How can a small protein cover a site that mixes oily and aromatic side chains with charges and exposed backbone? Our target, a GyrI-like domain-containing protein from Paenibacillus, posed that problem across its helices, strands and loops. Burying nonpolar surface is generally favorable, but polar groups that lose their water need new partners.

The target sequence was: MNKNLEIKQVDVPEMIIVGFQDKLGPNGAKHLWDQLYDRMGEIRNITNTKVGYGVIDNGLYIAGVQVQLINDIPEGMFSIIIPERPYNVFIHKGPIFTLMNTWNQISDNCQLSGLSFERYDERFNPMAEDSILELYISAT

The starting design, a 72-residue minibinder, was: MKIAKGAAKYLAELFKRLKELIKEKGENPEDDPEIRELAKEIYEELKERYPDYLTFEDEEEFLNKAIEILRN

The two are predicted to dock like this:
């Protein structure tokens, strides 16, 4: 049994995410997070400056933060709505080199045709056995 | 400000690739130039993104630990 994975269903309210987007791919997402960290101070009305979101939708990835409302989005940034709905939350516990198994289990057990997102907070530590990463998959 | 930095999926893909190389090369993975180059890339990503969490003194210590963990 894989002790690194917890699964639960959570109703998530609508969230507005502002950040940087590109086509889904390995080099794009890395660069987007670098841009976010460099320019995050330009984003107004961030609800929690310690939480980051990696949103996957329709072949695009956005690395961003949640804001209270869409207002004066800085040049070169984009917004996306994480819709209010139930999500299956896969809670990965463990270091990052075990995460590839979690993604395989998600792919085997879920339709990934809808919006999904990664939620990063202070519990995430890539080298720690007690690291927590939350992966939200639309339950539709 | 200490936002948890993303790209965990892409780091996981790099670790998957490293594991595949270790399995493929077999003998003396610590001496293989492809393995060493990828391990350096991963170490630099971890150092850049998660400096507060690194417990390794240098690339060589990371490489040896990564081989130990990923071989199994």
């Amino acid at each position: 049994m894989n002790k690194n994975l917890e699964i639960k269903q959570v109703d998530v309210p609508e969230m507005i995410i502002v950040g940087f987007q590109d086509k889904l791919g390995p080099n794009g997402a890395k660069h987007l997070w670098d841009q976010l960290y460099d320019r995050m101070g330009e984003i107004r009305n961030i609800t929690n400056t310690k939480v980051g979101y990696g949103v996957i939708d329709n072949g695009l990835y956005i690395a961003g933060v949640q804001v209270q409302l869409i207002n004066d989005i800085p040049e070169g940034m984009f917004s996306i709505i994480i819709p209010e709905r139930p999500y299956n939350v896969f809670i990965h516990k463990g270091p990052i080199f075990t995460l590839m198994n979690t993604w395989n289990q998600i792919s085997d057990n879920c339709q990934l045709s809808g919006l999904s997102f990664e939620r990063y907070d202070e519990r995430f530590n890539p080298m720690a056995e007690d690291s927590i990463l939350e992966l939200y998959i639309s339950a539709t | 400000m200490k936002i948890a930095k993303g790209a965990a999926k892409y780091l996981a893909e790099l670790f998957k690739r490293l594991k595949e190389l270790i399995k493929e090369k077999g003998e003396n993975p610590e001496d293989d130039p492809e393995i060493r180059e990828l391990a350096k890339e991963i170490y630099e990503e971890l150092k850049e993104r998660y400096p507060d969490y690194l417990t390794f003194e240098d690339e060589e210590e990371f490489l040896n630990k990564a081989i130990e963990i990923l071989r199994n």

Every structure and outcome here reflects a computer prediction of the interface, and none was measured at the bench.

The binder met the target mainly through its opening loop, its first two helices and the loop after them. Each mutant was made from, and compared with, the best design up to that point, which I'll call the working design. Residues belong to the binder unless I assign them to the target.

## Mutant 1

With Gly6 to Phe and Ala12 to Met, the binder ranked worse. Gly6 had only grazed target Trp33 and Tyr120, while Ala12, in the first helix, rested on target Leu99. The mutant could not be placed reliably, perhaps because one or both larger side chains lacked room.

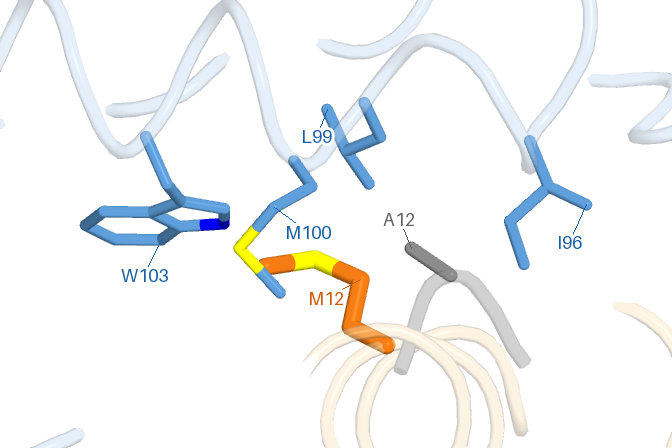
Ala12 to Met near target Ile96, Leu99, Met100 and Trp103, with the old side chain gray, the new one orange and the target's residues blue. In every panel, a dashed line is a polar contact in that particular model; a bond that most other predictions lack is treated as absent in the text.

## Mutant 2

Lys5 to Arg, Ala7 to Val and Tyr10 to Leu together scored below the working design. The original residues had touched target Tyr37, Trp33 and Pro26, respectively. No dependable pose emerged, so the contacts could not tell us which edit mattered.

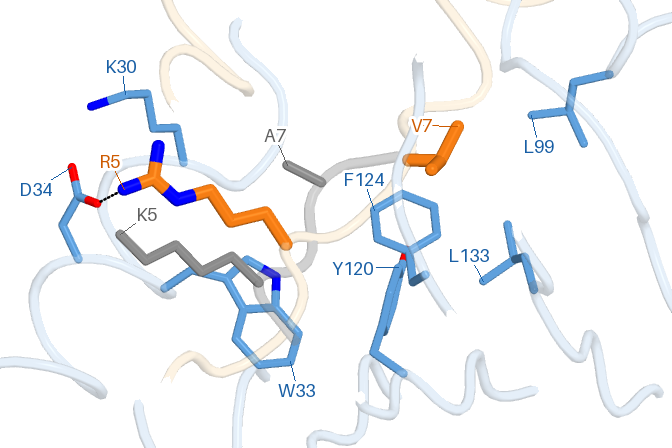
Lys5 to Arg and Ala7 to Val, with target Lys30, Trp33, Asp34 and Tyr120.

## Mutant 3

Pairing Lys5 to Leu with Tyr10 to Trp gave a mutant predicted to bind worse. Greasier side chains might seem suited to the old partners, target Tyr37 and Pro26, yet the binding arrangement became uncertain.

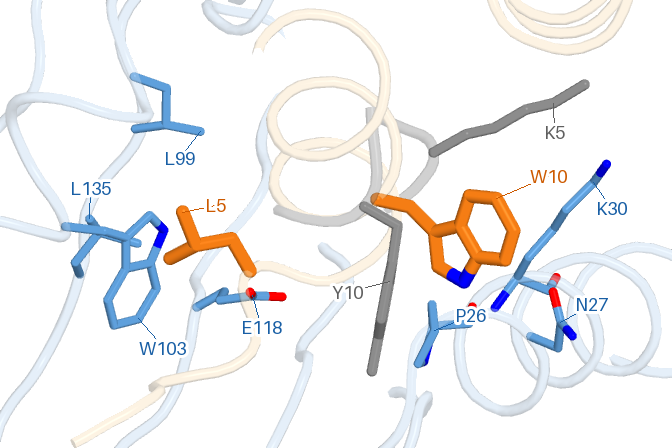
Lys5 to Leu and Tyr10 to Trp, laid onto the earlier pose, with target Pro26, Asn27, Lys30 and Trp103.

## Mutant 4

Ile3 to Pro and Tyr53 to Lys left the ranking about the same. In the opening loop, proline kept target Met40, Lys50 and Val51 but gave up target Tyr37 and Gly52. Lys53 still lay against target Asn125 and added a hydrogen bond to the backbone of target Phe124, while Arg49 lost its bond to the backbone of target Lys30. Gains and losses may have cancelled, and neither edit was kept.

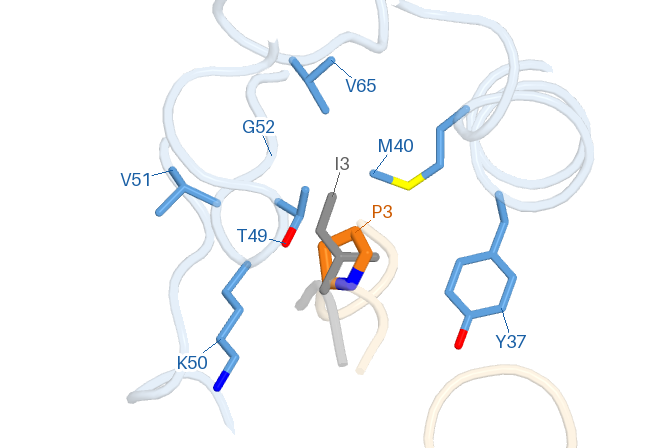
Ile3 to Pro beside target Tyr37, Met40, Lys50 and Val51.

## Mutant 5

The combination of Gly6 to Leu, Ala8 to Ile and Tyr53 to Thr underperformed in silico. Ala8, at the start of the first helix, had nestled against target Tyr120 and Phe124, bonding to the former through its backbone. The mutant had no convincing placement. Crowding at position 6 or 8 was plausible, though Tyr53's contact with target Asn125 was also at stake.

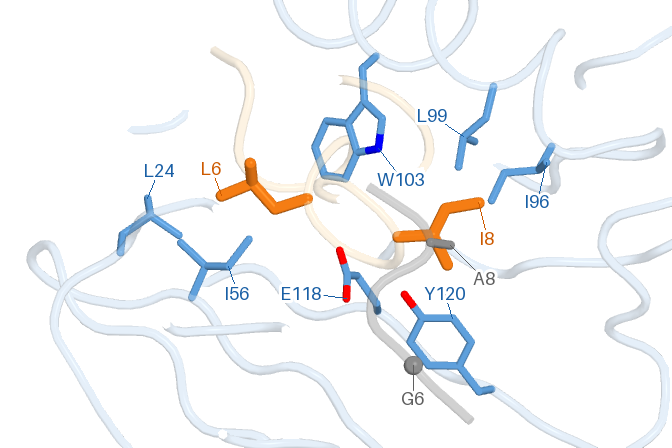
Ala8 to Ile and Gly6 to Leu, laid onto the earlier pose, with target Ile96, Trp103, Glu118 and Tyr120.

## Mutant 6

With Lys16 to Glu and Ile69 to Met, the binder ranked far better, and both edits entered the working design. Their partners did not change: position 16 still touched target Met100, and position 69, in the third helix, target Phe97. Elsewhere, Ala4 reached target Phe124, and Ala7 reached target Ala29 and Lys30. Flexible methionine may have fitted the aromatic ring more comfortably, but the contacts did not clearly explain so large a gain.

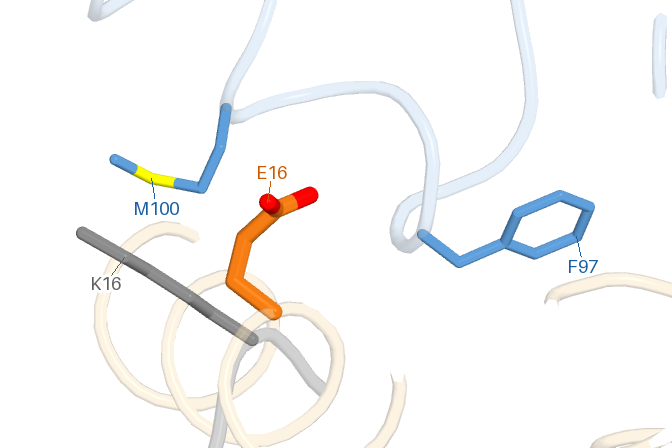
Lys16 to Glu beside target Phe97 and Met100.

## Mutant 7

Ala4 to Pro and Ala8 to Gly scored far below the new working design. Both alanines had leaned on target Phe124, and Ala8 also on target Ile96 and Tyr120. Proline restricts the backbone, while glycine loosens a helix and removes a methyl group, so either could explain why no trustworthy pose remained.

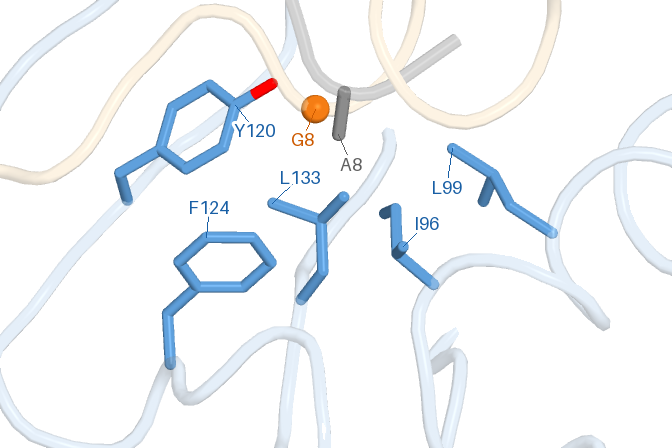
Ala8 to Gly among target Ile96, Tyr120 and Phe124.

## Mutant 8

The mutant carrying Tyr53 to Lys and Glu57 to Lys was predicted to bind worse. Lys53 kept target Asn125 and hydrogen-bonded to the backbone of target Glu122 and Phe124, but lost the tyrosine's contact with target Pro126. Position 57 had no consistent partner before or after. Arg49 now lay close to target Lys30, so repulsion between positive charges may have contributed.

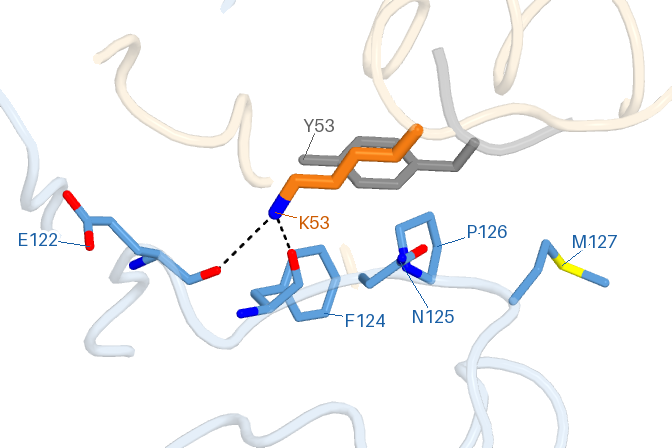
Tyr53 to Lys with target Glu122, Phe124, Asn125 and Pro126.

## Mutant 9

Ala7 to Tyr, together with Ala12 to Trp, ranked far worse. Position 7 traded target Ala29, Lys30 and a backbone hydrogen bond to target Tyr120 for contact with target Trp33. Trp12 left target Leu99 for Ile96 and Phe97, retaining target Met100. The whole binder shifted, pulling Ile3 off target Met40 and Lys50, which suggested that the big rings did not fit the earlier arrangement.

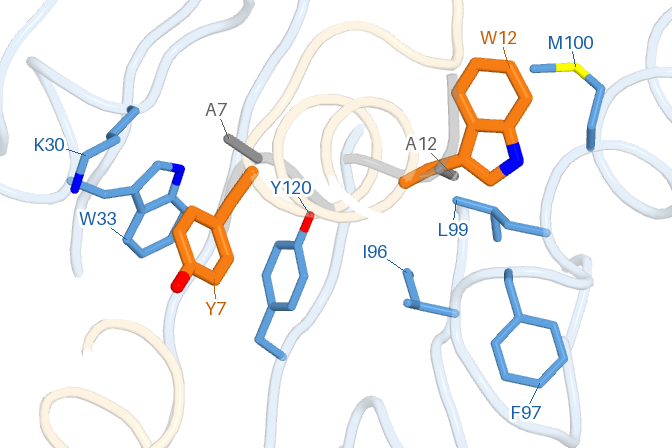
Ala7 to Tyr and Ala12 to Trp, with target Trp33, Ile96, Phe97 and Met100.

## Mutant 10

Ile3 to Pro, Ala7 to Arg and Lys19 to Arg outperformed the working design in silico, and all three were carried forward. Pro3 lay against target Met40, Lys50, Val51 and Gly52, its backbone bonded to target Tyr37. Arg7 formed a salt bridge with target Glu118, touched target Gly28 and Tyr61, and made backbone hydrogen bonds to target Tyr61 and Tyr120. Arg19 bonded to the backbone of target Phe97, where lysine had made no lasting contact. Each edit thus supplied a new polar interaction, and none could be credited alone.

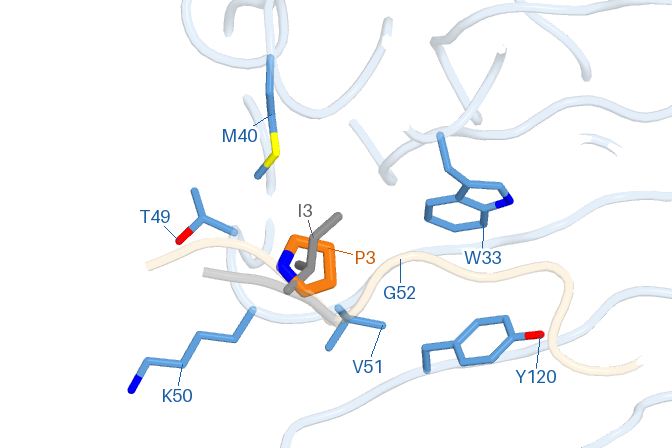
Ile3 to Pro with target Met40, Lys50, Val51 and Gly52.

## Mutant 11

After Arg7 to Gln, Arg19 to Ile and Arg49 to Asp, predicted binding was far worse. The binder's position could no longer be trusted. Glutamine cannot form a salt bridge with target Glu118, and an isoleucine side chain cannot hydrogen-bond to target Phe97, so either loss may have mattered. Arg49 had merely brushed target Lys30.

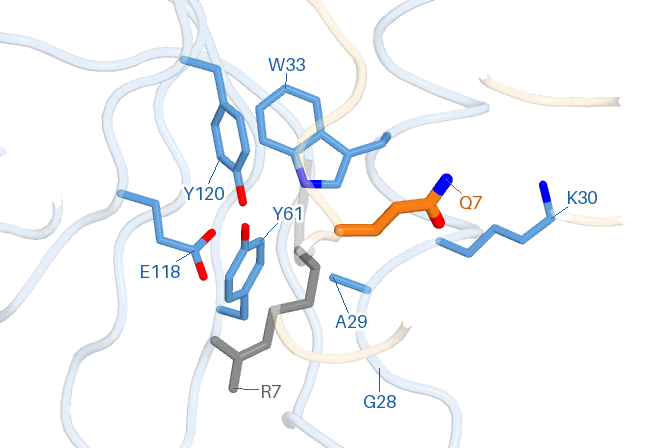
Arg7 to Gln with target Gly28, Tyr61, Glu118 and Tyr120.

## Mutant 12

Arg7 to Met, Lys9 to Asn and Arg49 to Ile scored far below the working design. No reliable complex was found. Methionine offered length without a charge for target Glu118, and asparagine lacked the long carbon chain that Lys9 had laid against target Met100 and Trp103. Both were plausible causes, and the edit at 49 could not be excluded.

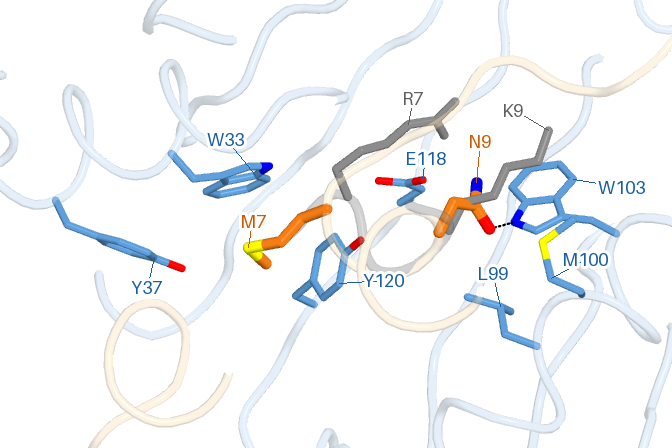
Arg7 to Met and Lys9 to Asn, with target Met100, Trp103 and Glu118.

## Mutant 13

Combining Lys2 to Arg, Ala12 to Ser and Leu46 to Tyr made the design rank far worse. Arg2 still touched target Tyr37 but lost the hydrogen bond to its backbone, and positions 2 and 3 both left target Met40. Ser12 set a hydroxyl among target Ile96, Leu99 and Met100, probably poor company for a polar group. In the second helix, Tyr46 kept target Met127 and added target Pro126.

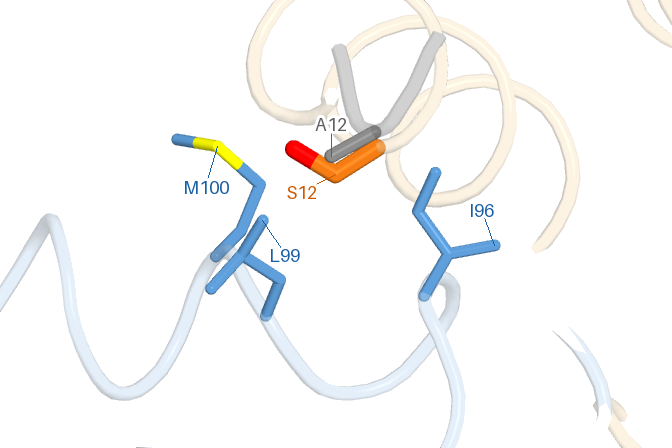
Ala12 to Ser among target Ile96, Leu99 and Met100.

## Mutant 14

The pair Lys9 to Ala and Phe56 to Tyr underperformed by a wide margin in silico. One edit shortened a side chain lying on target Met100 and Trp103, and the other added a hydroxyl to a ring touching target Met127. Either may have spoiled nonpolar packing, but the pose was too uncertain to say.

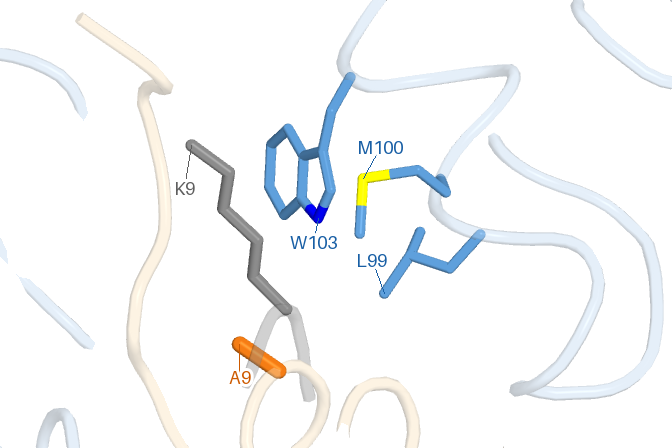
Lys9 to Ala beside target Leu99, Met100 and Trp103.

## Mutant 15

Met1 to Gly and Leu11 to Val scored above the working design and were both adopted. Gly1 gave up a backbone hydrogen bond to target Thr49, and Val11 stayed on target Ile96, so the local contacts offered little explanation. Farther away, Tyr50 reached target Ile96, Arg49 bonded to the backbone of target Gly28, and Glu48 no longer sat near the like-charged target Asp34, although Glu45 lost its salt bridge to target Lys30. Smaller side chains may have let the binder settle differently.

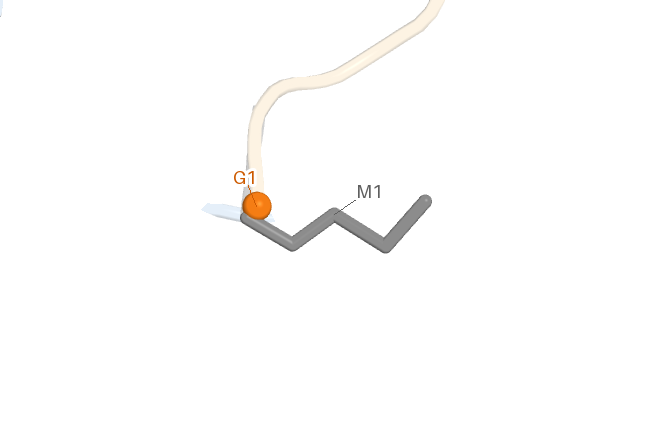
Met1 to Gly, with no target residue near enough to be drawn.

## Mutant 16

With Pro3 to Ser and Leu46 to Val, the design was predicted to bind far worse. Pro3 had covered the patch around target Met40 and Val51, and Leu46 had reached target Met127. A looser loop or a shorter reach could account for the lack of a credible pose.

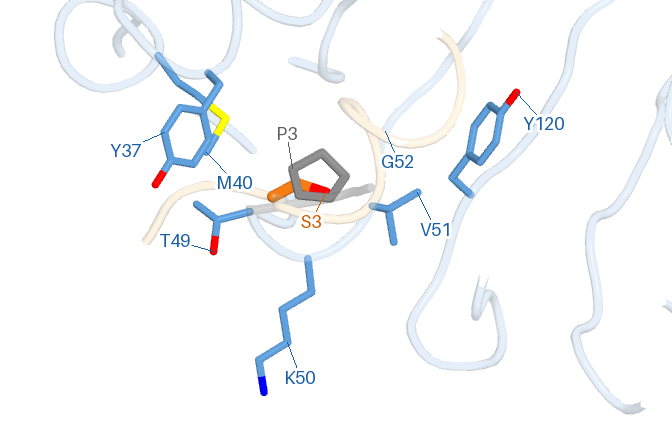
Pro3 to Ser with target Tyr37, Met40, Lys50 and Val51.

## Mutant 17

Ala8 to Gly and Tyr53 to Lys ranked far worse than the working design. Gly8 preserved the backbone hydrogen bond to target Tyr120 but lost all packing against target Ile96, Tyr120 and Phe124. Lys53 kept target Asn125 and Pro126 and bonded to the backbone of target Phe124, while the recent gains at Arg49 and Tyr50 vanished. Both mutants containing Gly8 had fallen sharply, which pointed to the missing methyl group without proving its role.

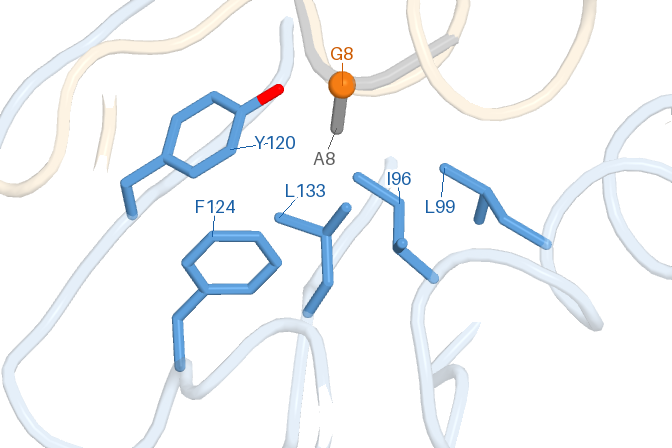
Ala8 to Gly with target Ile96, Leu99, Tyr120 and Phe124.

## What the predictions favored

The best design overall was mutant 15: GKPAKGRAKYVAELFERLRELIKEKGENPEDDPEIRELAKEIYEELKERYPDYLTFEDEEEFLNKAIEMLRN

It ranked far better than the start, and its interface was predicted with confidence. It carried Met1 to Gly, Ile3 to Pro, Ala7 to Arg, Leu11 to Val, Lys16 to Glu, Lys19 to Arg and Ile69 to Met.

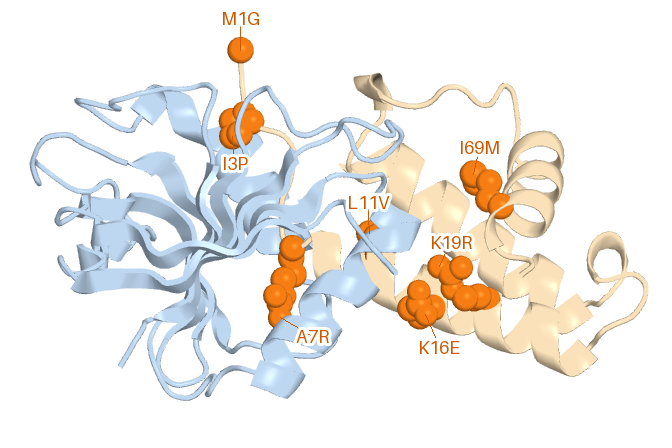
The final complex, with the target pale blue, the binder pale orange and the side chains that differ from the start as orange spheres.

Because edits always came in groups, preferences at single positions remained inferences. In the opening loop, the predictions favored Lys2 bonding to target Tyr37, Pro3 against target Met40 and Val51, and a long, positive Arg7 reaching target Glu118. They favored small residues at Gly6, Ala8 and Ala12, with the alanine methyl groups facing the target's nonpolar side chains. Around these, they favored Lys9 along target Trp103, Val11 on target Ile96, Glu16 by target Met100, Arg19 and Met69 at target Phe97, and hydrophobic Leu46 and Phe56 on target Met127.

They argued against bulk at positions 6, 8 and 12, glycine at 8, serine at 3 or 12, shortening Lys9 and removing Arg7's charge. Lysine at 53 added hydrogen bonds yet never appeared in an improved design. The favored binder fitted small side chains closely against the target's oily surfaces and used long ones to reach its charges and backbone.